# Tuning a minibinder against a CdiI immunity protein

The target is a CdiI immunity protein domain-containing protein from Paenibacillaceae, and the sequence used here may cover just one domain of it. Its binding site is a mostly helical surface with adjoining loops, where nonpolar side chains lie among polar and acidic ones.

Target sequence: MEDNKYPENYFEHYIVCFFSTDQTPDEAGFQKLARLYLDLEGLTTFSELINEIQLIKENNDWSYFEKGTKDFEINLGTVEFKKMAEVAIKVFKDLS

The starting design was a 90-residue minibinder that met this site with its first two helices.

Starting sequence: SKTARMVRMHRRFQDFFNKILAKAESSPEGALELYKELRALAQIRVDLAEKIIRDNPDNPDVVAEMKARLAIAKADLAQAEAKVAELEAQ

Structure prediction before any mutation:
């Protein structure tokens, strides 16, 4: 049940995508990630990411992703995940 | 399942890698920075494929797919490393 909560794993993929590199975990780094992801994956995929983020936000499921991303040895927590998601939503809203 | 999640993630990383590579090949400005990102991503792909194989010894379809993807990731890593060295020597 819990392992199928976000079956497409858009947000988990987003977290892992560049966070093992030298990008800073702040608003500027997250904006760069959002814009690169949109450019490379396209609007349809970015929209699906946003839909998943809204569901995570409604369910307050940020700690779910801490456990999941330990498989990738990521040193980020719920504070960073919330900011990352907030920035992605803002970038998405600015498109329309 | 956790295994299906990890395999899907590896597939997505390979697709994302290939999109960055296309950008790096088509744009000489900033290519060094993109190839450094490709090097880091290829290393993640190697490590993840090795983990999936190690964690699923009794699943021959998963092992076979991940071995094929591991070979691609190792080649991609070597190519990104060579390209970074080439561009830094310029």
């Amino acid at each position: 049940m819990e392992d199928n909560k976000y079956p497409e794993n858009y947000f988990e993929h987003y977290i892992v995508c560049f966070f093992s590199t030298d990008q800073t975990p702040d608003e500027a780094g997250f904006q760069k990630l959002a814009r690169l992801y949109l450019d490379l994956e396209g609007l349809t995929t970015f929209s699906e990411l946003i839909n998943e983020i809204q569901l995570i936000k409604e369910n307050n499921d940020w700690s779910y992703f801490e456990k999941g991303t330990k498989d990738f040895e990521i040193n980020l927590g719920t504070v960073e995940f919330k900011k990352m998601a907030e920035v992605a939503i803002k970038v998405f809203k600015d498109l329309s | 399942s956790k295994t299906a999640r990890m395999v899907r993630m590896h597939r997505r990383f390979q697709d994302f890698f290939n999109k960055i590579l296309a950008k790096a090949e088509s744009s000489p400005e900033g290519a060094l920075e993109l190839y450094k990102e490709l090097r880091a991503l290829a290393q993640i792909r190697v490590d993840l494929a090795e983990k999936i194989i190690r964690d699923n010894p009794d699943n021959p379809d998963v092992v076979a797919e991940m071995k094929a993807r591991l070979a691609i990731a190792k080649a991609d890593l070597a190519q990104a490393e060579a390209k970074v060295a080439e561009l830094e020597a310029q």

All structures and binding effects described here were computed, and none was measured. Each step mutated the best design so far, called the reference, and was ranked against it. Mutations always refer to the binder.

## Step 1: A40S and I44F

Together, A40S and I44F on helix 2 gave a large predicted gain. The binder's Ala40 had made no lasting contact, whereas serine hydrogen-bonded to the backbone of target Ser20 and rested against Thr21. At binder position 44, isoleucine had reached only target Ser20, while phenylalanine also covered Val16 and Phe19. Both the hydrogen bond and the broader ring plausibly helped, though their shares could not be separated. This variant became the reference.

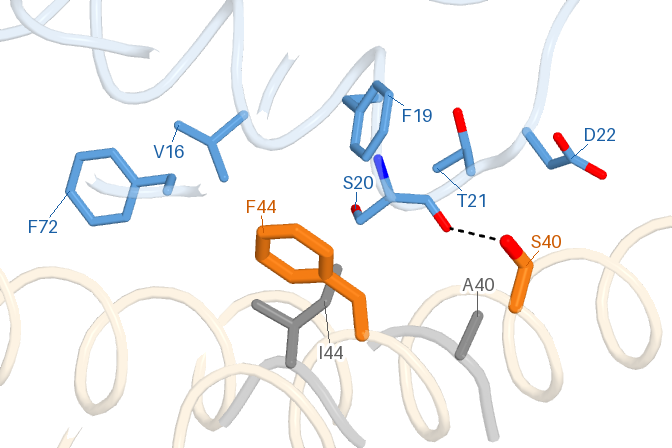
I44F and A40S, with old side chains in gray, new ones in orange, and target residues including Val16, Phe19, Ser20 and Thr21 in blue. Dashes in these pictures mark polar contacts in a single prediction; the description keeps to bonds found in a majority of the models.

## Step 2: F16H and F44I

Combining F16H on helix 1 with F44I was predicted to destabilize the complex greatly. Histidine kept the old ring's contacts with target Cys17 and Leu40 and added a hydrogen bond to Glu41. Isoleucine, however, gave up target Val16 and Phe19. Either the reduced coverage or a more polar ring beside nonpolar residues could explain the loss, and neither mutation was kept.

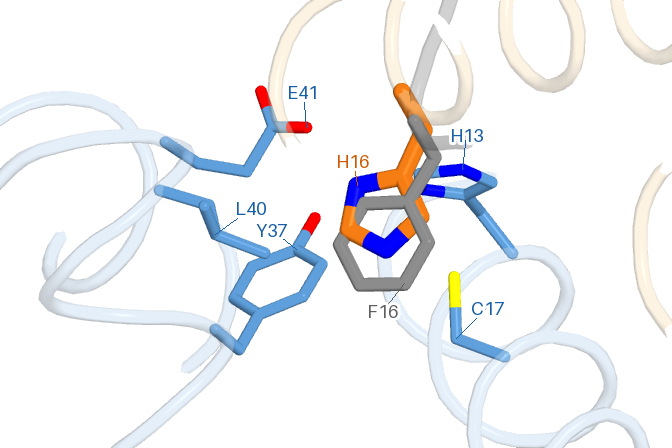
F16H beside target Cys17, Tyr37, Leu40 and Glu41.

## Step 3: R12M and F44V

R12M on helix 1, paired with F44V, brought a large predicted loss. Methionine still lay against target His13 but lacked arginine's hydrogen bonds to that residue and the Asn9 backbone. The small valine only grazed target Phe19. Polar and nonpolar contacts disappeared together, so the blame could not be assigned, and the reference stood.

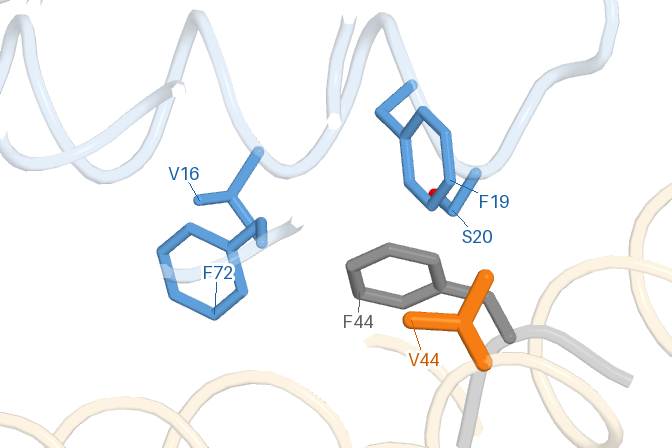
F44V facing target Val16, Phe19, Ser20 and Phe72.

## Step 4: R5V

On its own, R5V on helix 1 caused a large predicted loss. The binder's Arg5 had formed salt bridges with target Glu12 and Asp71. Valine, short and uncharged, could make neither and merely brushed target Met1. The missing charge pairing was the likely cause, and arginine stayed.

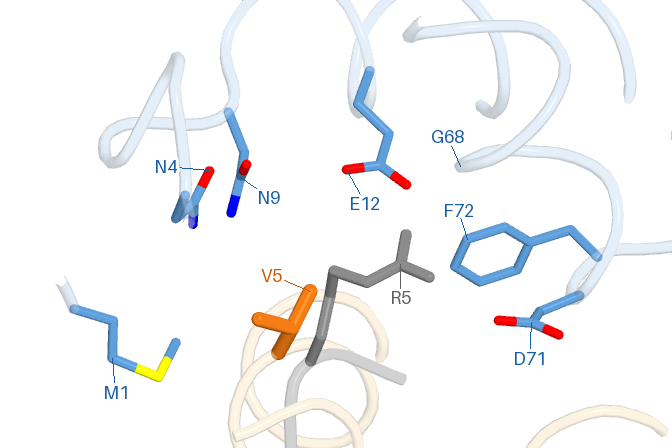
R5V with target Met1, Glu12 and Asp71.

## Step 5: R5T

R5T was predicted to destabilize the complex, though less severely than valine. Threonine made only glancing contact with target Asn9 and Glu12. Its hydroxyl may suit these polar surroundings better, but it did not replace the salt bridges. The binder's Lys51 also lost its pairing with target Glu73, and the variant was set aside.

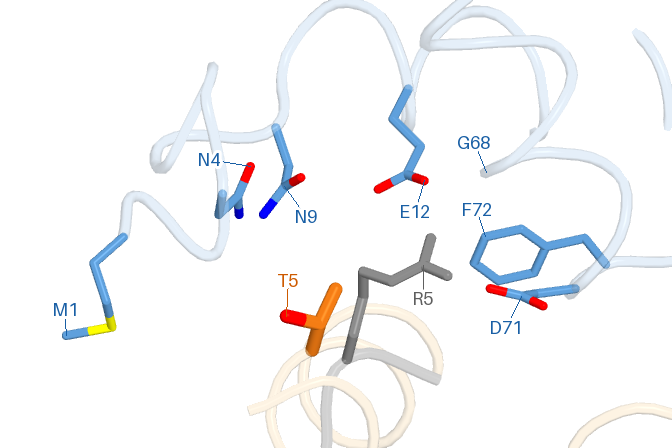
R5T near target Asn9, Glu12 and Asp71.

## Step 6: F13Y and K51H

F13Y on helix 1 and K51H on helix 2 produced a predicted loss. Tyrosine added a hydrogen bond to target Ser20 but no longer leaned on His13 or Cys17. At binder position 51, the shorter, mostly neutral histidine lost lysine's salt bridge to target Glu73. Burying a hydroxyl costs energy, as can breaking an ion pair, so either might have been responsible. Both mutations were dropped.

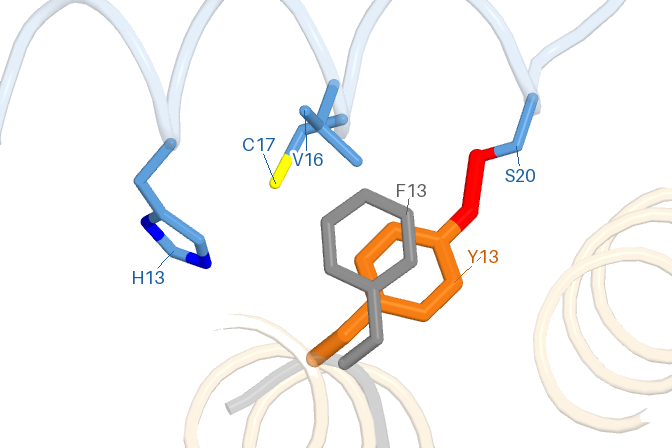
F13Y among target His13, Val16, Cys17 and Ser20.

## Step 7: R5M

R5M was predicted to destabilize the complex strongly. Methionine was long enough to reach target Phe72, but the salt bridges to Glu12 and Asp71 were gone. With three neutral replacements falling short, the binder's Arg5 seemed to matter for its charge as well as its reach, and it was retained.

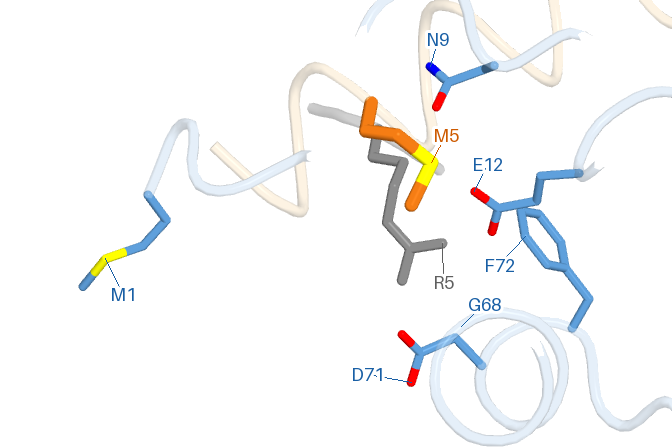
R5M alongside target Glu12, Asp71 and Phe72.

## Step 8: S40D and F44L

The pair S40D and F44L led to a predicted loss. Aspartate gave up serine's hydrogen bond to the target backbone and placed a negative charge near target Asp22. Leucine touched only target Ser20, leaving the ring's contacts with Val16 and Phe19 unreplaced. Repulsion and thinner packing may both have contributed. The reference was unchanged.

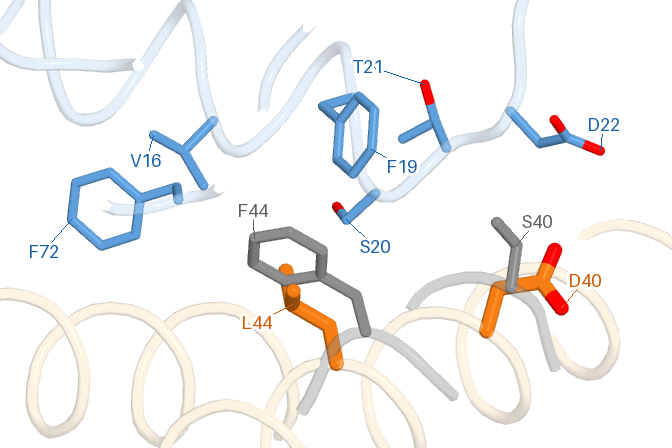
F44L and S40D opposite target Val16, Phe19, Ser20 and Asp22.

## Step 9: M6R

M6R on helix 1 was predicted to destabilize the complex. Methionine had nestled against target Asp71 and Phe72, whereas arginine formed a salt bridge with the former and lost the latter. Nonpolar contact with the ring was apparently worth more here than another charge pair, so methionine remained.

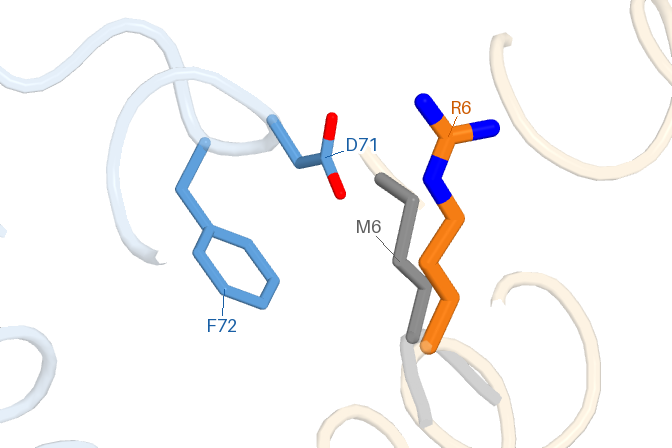
M6R next to target Asp71 and Phe72.

## Step 10: M6H and K19L

M6H and K19L, both on helix 1, gave a large predicted loss. Histidine preserved the contacts with target Asp71 and Phe72, although it is more polar and less flexible than methionine. Leucine stayed against target Leu40 but could not reproduce lysine's salt bridge to Glu41. That bridge is a plausible factor, but neither mutation was tested alone, and neither was carried forward.

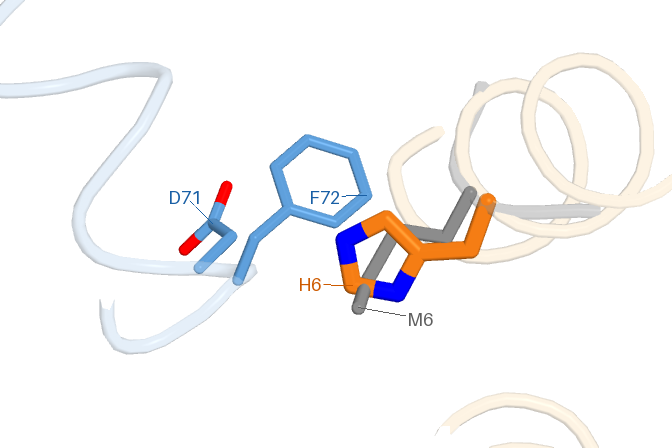
M6H with target Asp71 and Phe72.

## Step 11: E37M

E37M on helix 2 was predicted to stabilize the complex greatly. Glutamate had hydrogen-bonded to target Gln23, and methionine instead settled against Thr21. Several helix 1 contacts shifted too, with binder Lys23 now reaching target Leu36. Trading a negative charge for nonpolar packing probably suited this acid-rich target. The variant became the new reference.

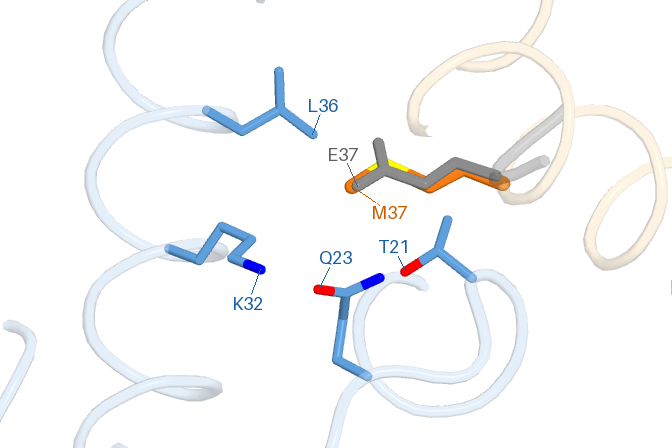
E37M near target Thr21, Gln23, Lys32 and Leu36.

## Step 12: F13L

F13L yielded a predicted gain. Phenylalanine had contacted target His13, Val16 and Phe72, while leucine touched only Val16. Elsewhere, binder Met9 regained target Val16, and binder Leu41 came against target Ser20. A smaller nonpolar side chain may have let its neighbors seat better. Leucine joined the reference.

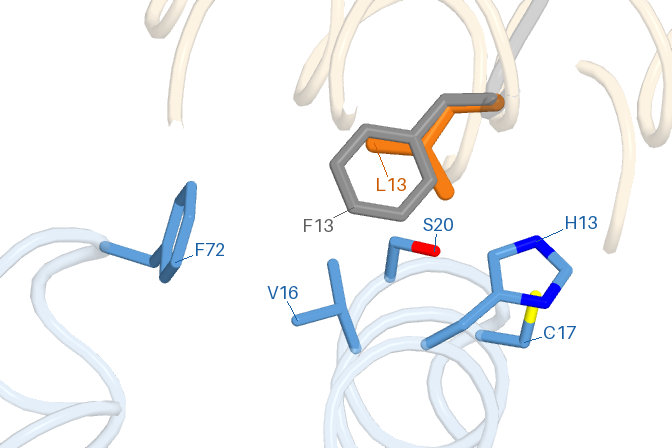
F13L amid target His13, Val16, Ser20 and Phe72.

## Step 13: M6I

M6I left predicted binding essentially unchanged. Isoleucine lay against target Asp71 and Phe72 just as methionine had, suggesting that either nonpolar side chain could serve. The reference kept methionine.

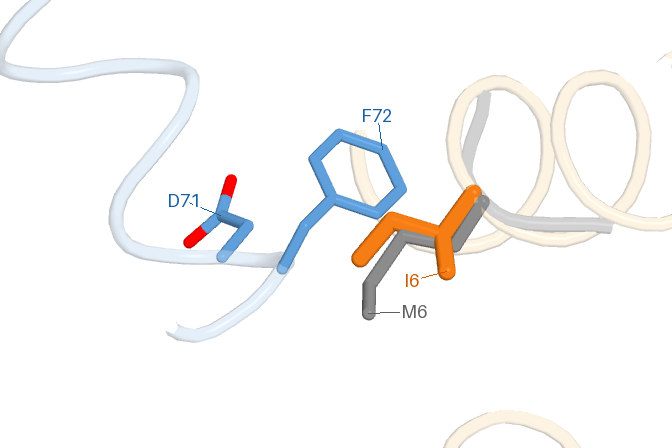
M6I beside target Asp71 and Phe72.

## Step 14: R8L

R8L on helix 1 brought neither a predicted gain nor a loss. Arginine's hydrogen bond to the backbone of target Glu8 disappeared, and leucine found no regular partner. That bond seemingly contributed little, perhaps because water could replace it. The mutation was not adopted.

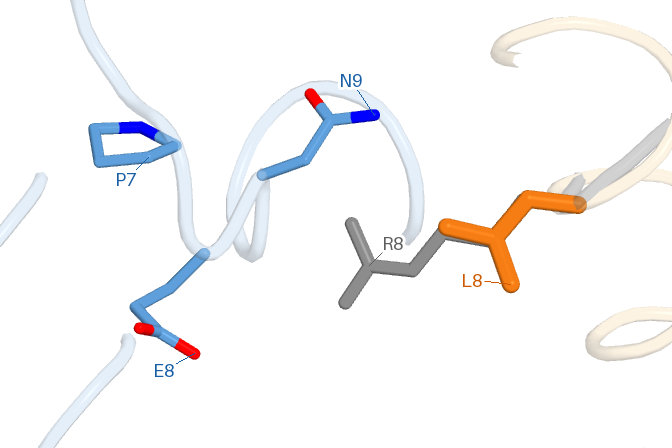
R8L by target Pro7, Glu8 and Asn9.

## Step 15: Q14R

Q14R on helix 1 was predicted to be neutral. Neither glutamine nor arginine engaged the target consistently, so the added positive charge presumably had no partner to exploit. The reference stayed as it was.

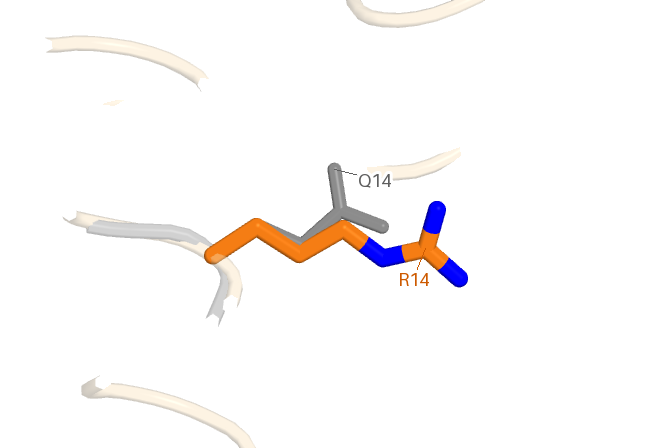
Q14R, with no target residue close enough to be drawn.

## Step 16: R8P

R8P made no appreciable difference to predicted stability. Like leucine, proline lost the hydrogen bond to target Glu8. Meanwhile, binder Arg5 gained one to the backbone of target Gly68, and binder Arg12 gained one to target His13. Proline usually disturbs helices, and the contacts do not clearly explain why it was tolerated. It was not kept.

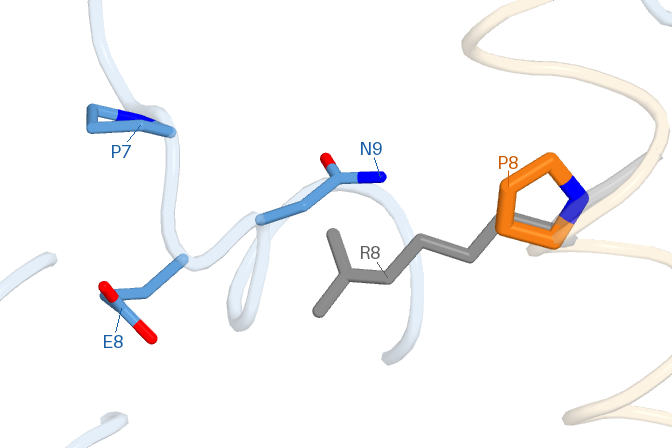
R8P near target Pro7, Glu8 and Asn9.

## The final design and what the target wants

The best design was the reference from step 12. It carried F13L, E37M, A40S and I44F, and showed a large predicted gain over the start, with a confidently modelled interface.

Final sequence: SKTARMVRMHRRLQDFFNKILAKAESSPEGALELYKMLRSLAQFRVDLAEKIIRDNPDNPDVVAEMKARLAIAKADLAQAEAKVAELEAQ

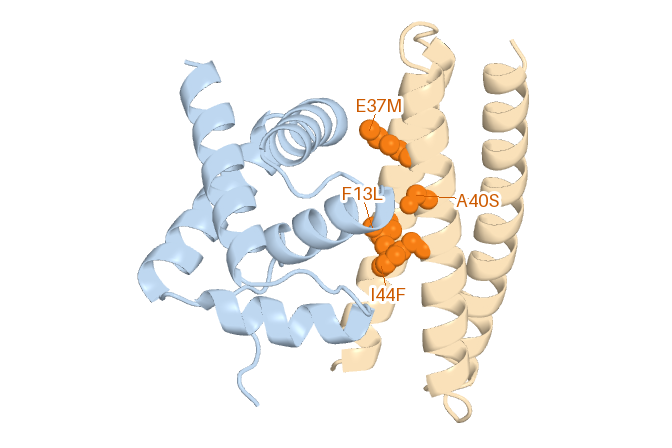
The whole final complex, with the target in pale blue, the binder in pale orange, and side chains that differ from the start as orange spheres.

The predictions favor a well-fitted nonpolar center. On binder helix 1, that means methionine or isoleucine at position 6 against target Phe72, and leucine at 13 against target Val16. On helix 2, they favor methionine at 37 against target Thr21. Paired mutations also point, less directly, to phenylalanine at 44 over target Val16 and Phe19, phenylalanine at 16 by target Cys17 and Leu40, and serine at 40 bonding to the target backbone.

Around that center, the predictions favor positive side chains that reach acidic partners. The clearest case is binder Arg5, bridging target Glu12 and Asp71. The binder's Lys19 and Lys51 salt bridges and Arg12 hydrogen bonds may also matter, while positions 8 and 14 appear tolerant.

The predictions argue against a neutral residue at binder position 5 and arginine at 6, and more tentatively against an acid at 40 or a smaller side chain at 44. A new hydrogen bond or salt bridge did not ensure a predicted gain when existing packing was lost along the way.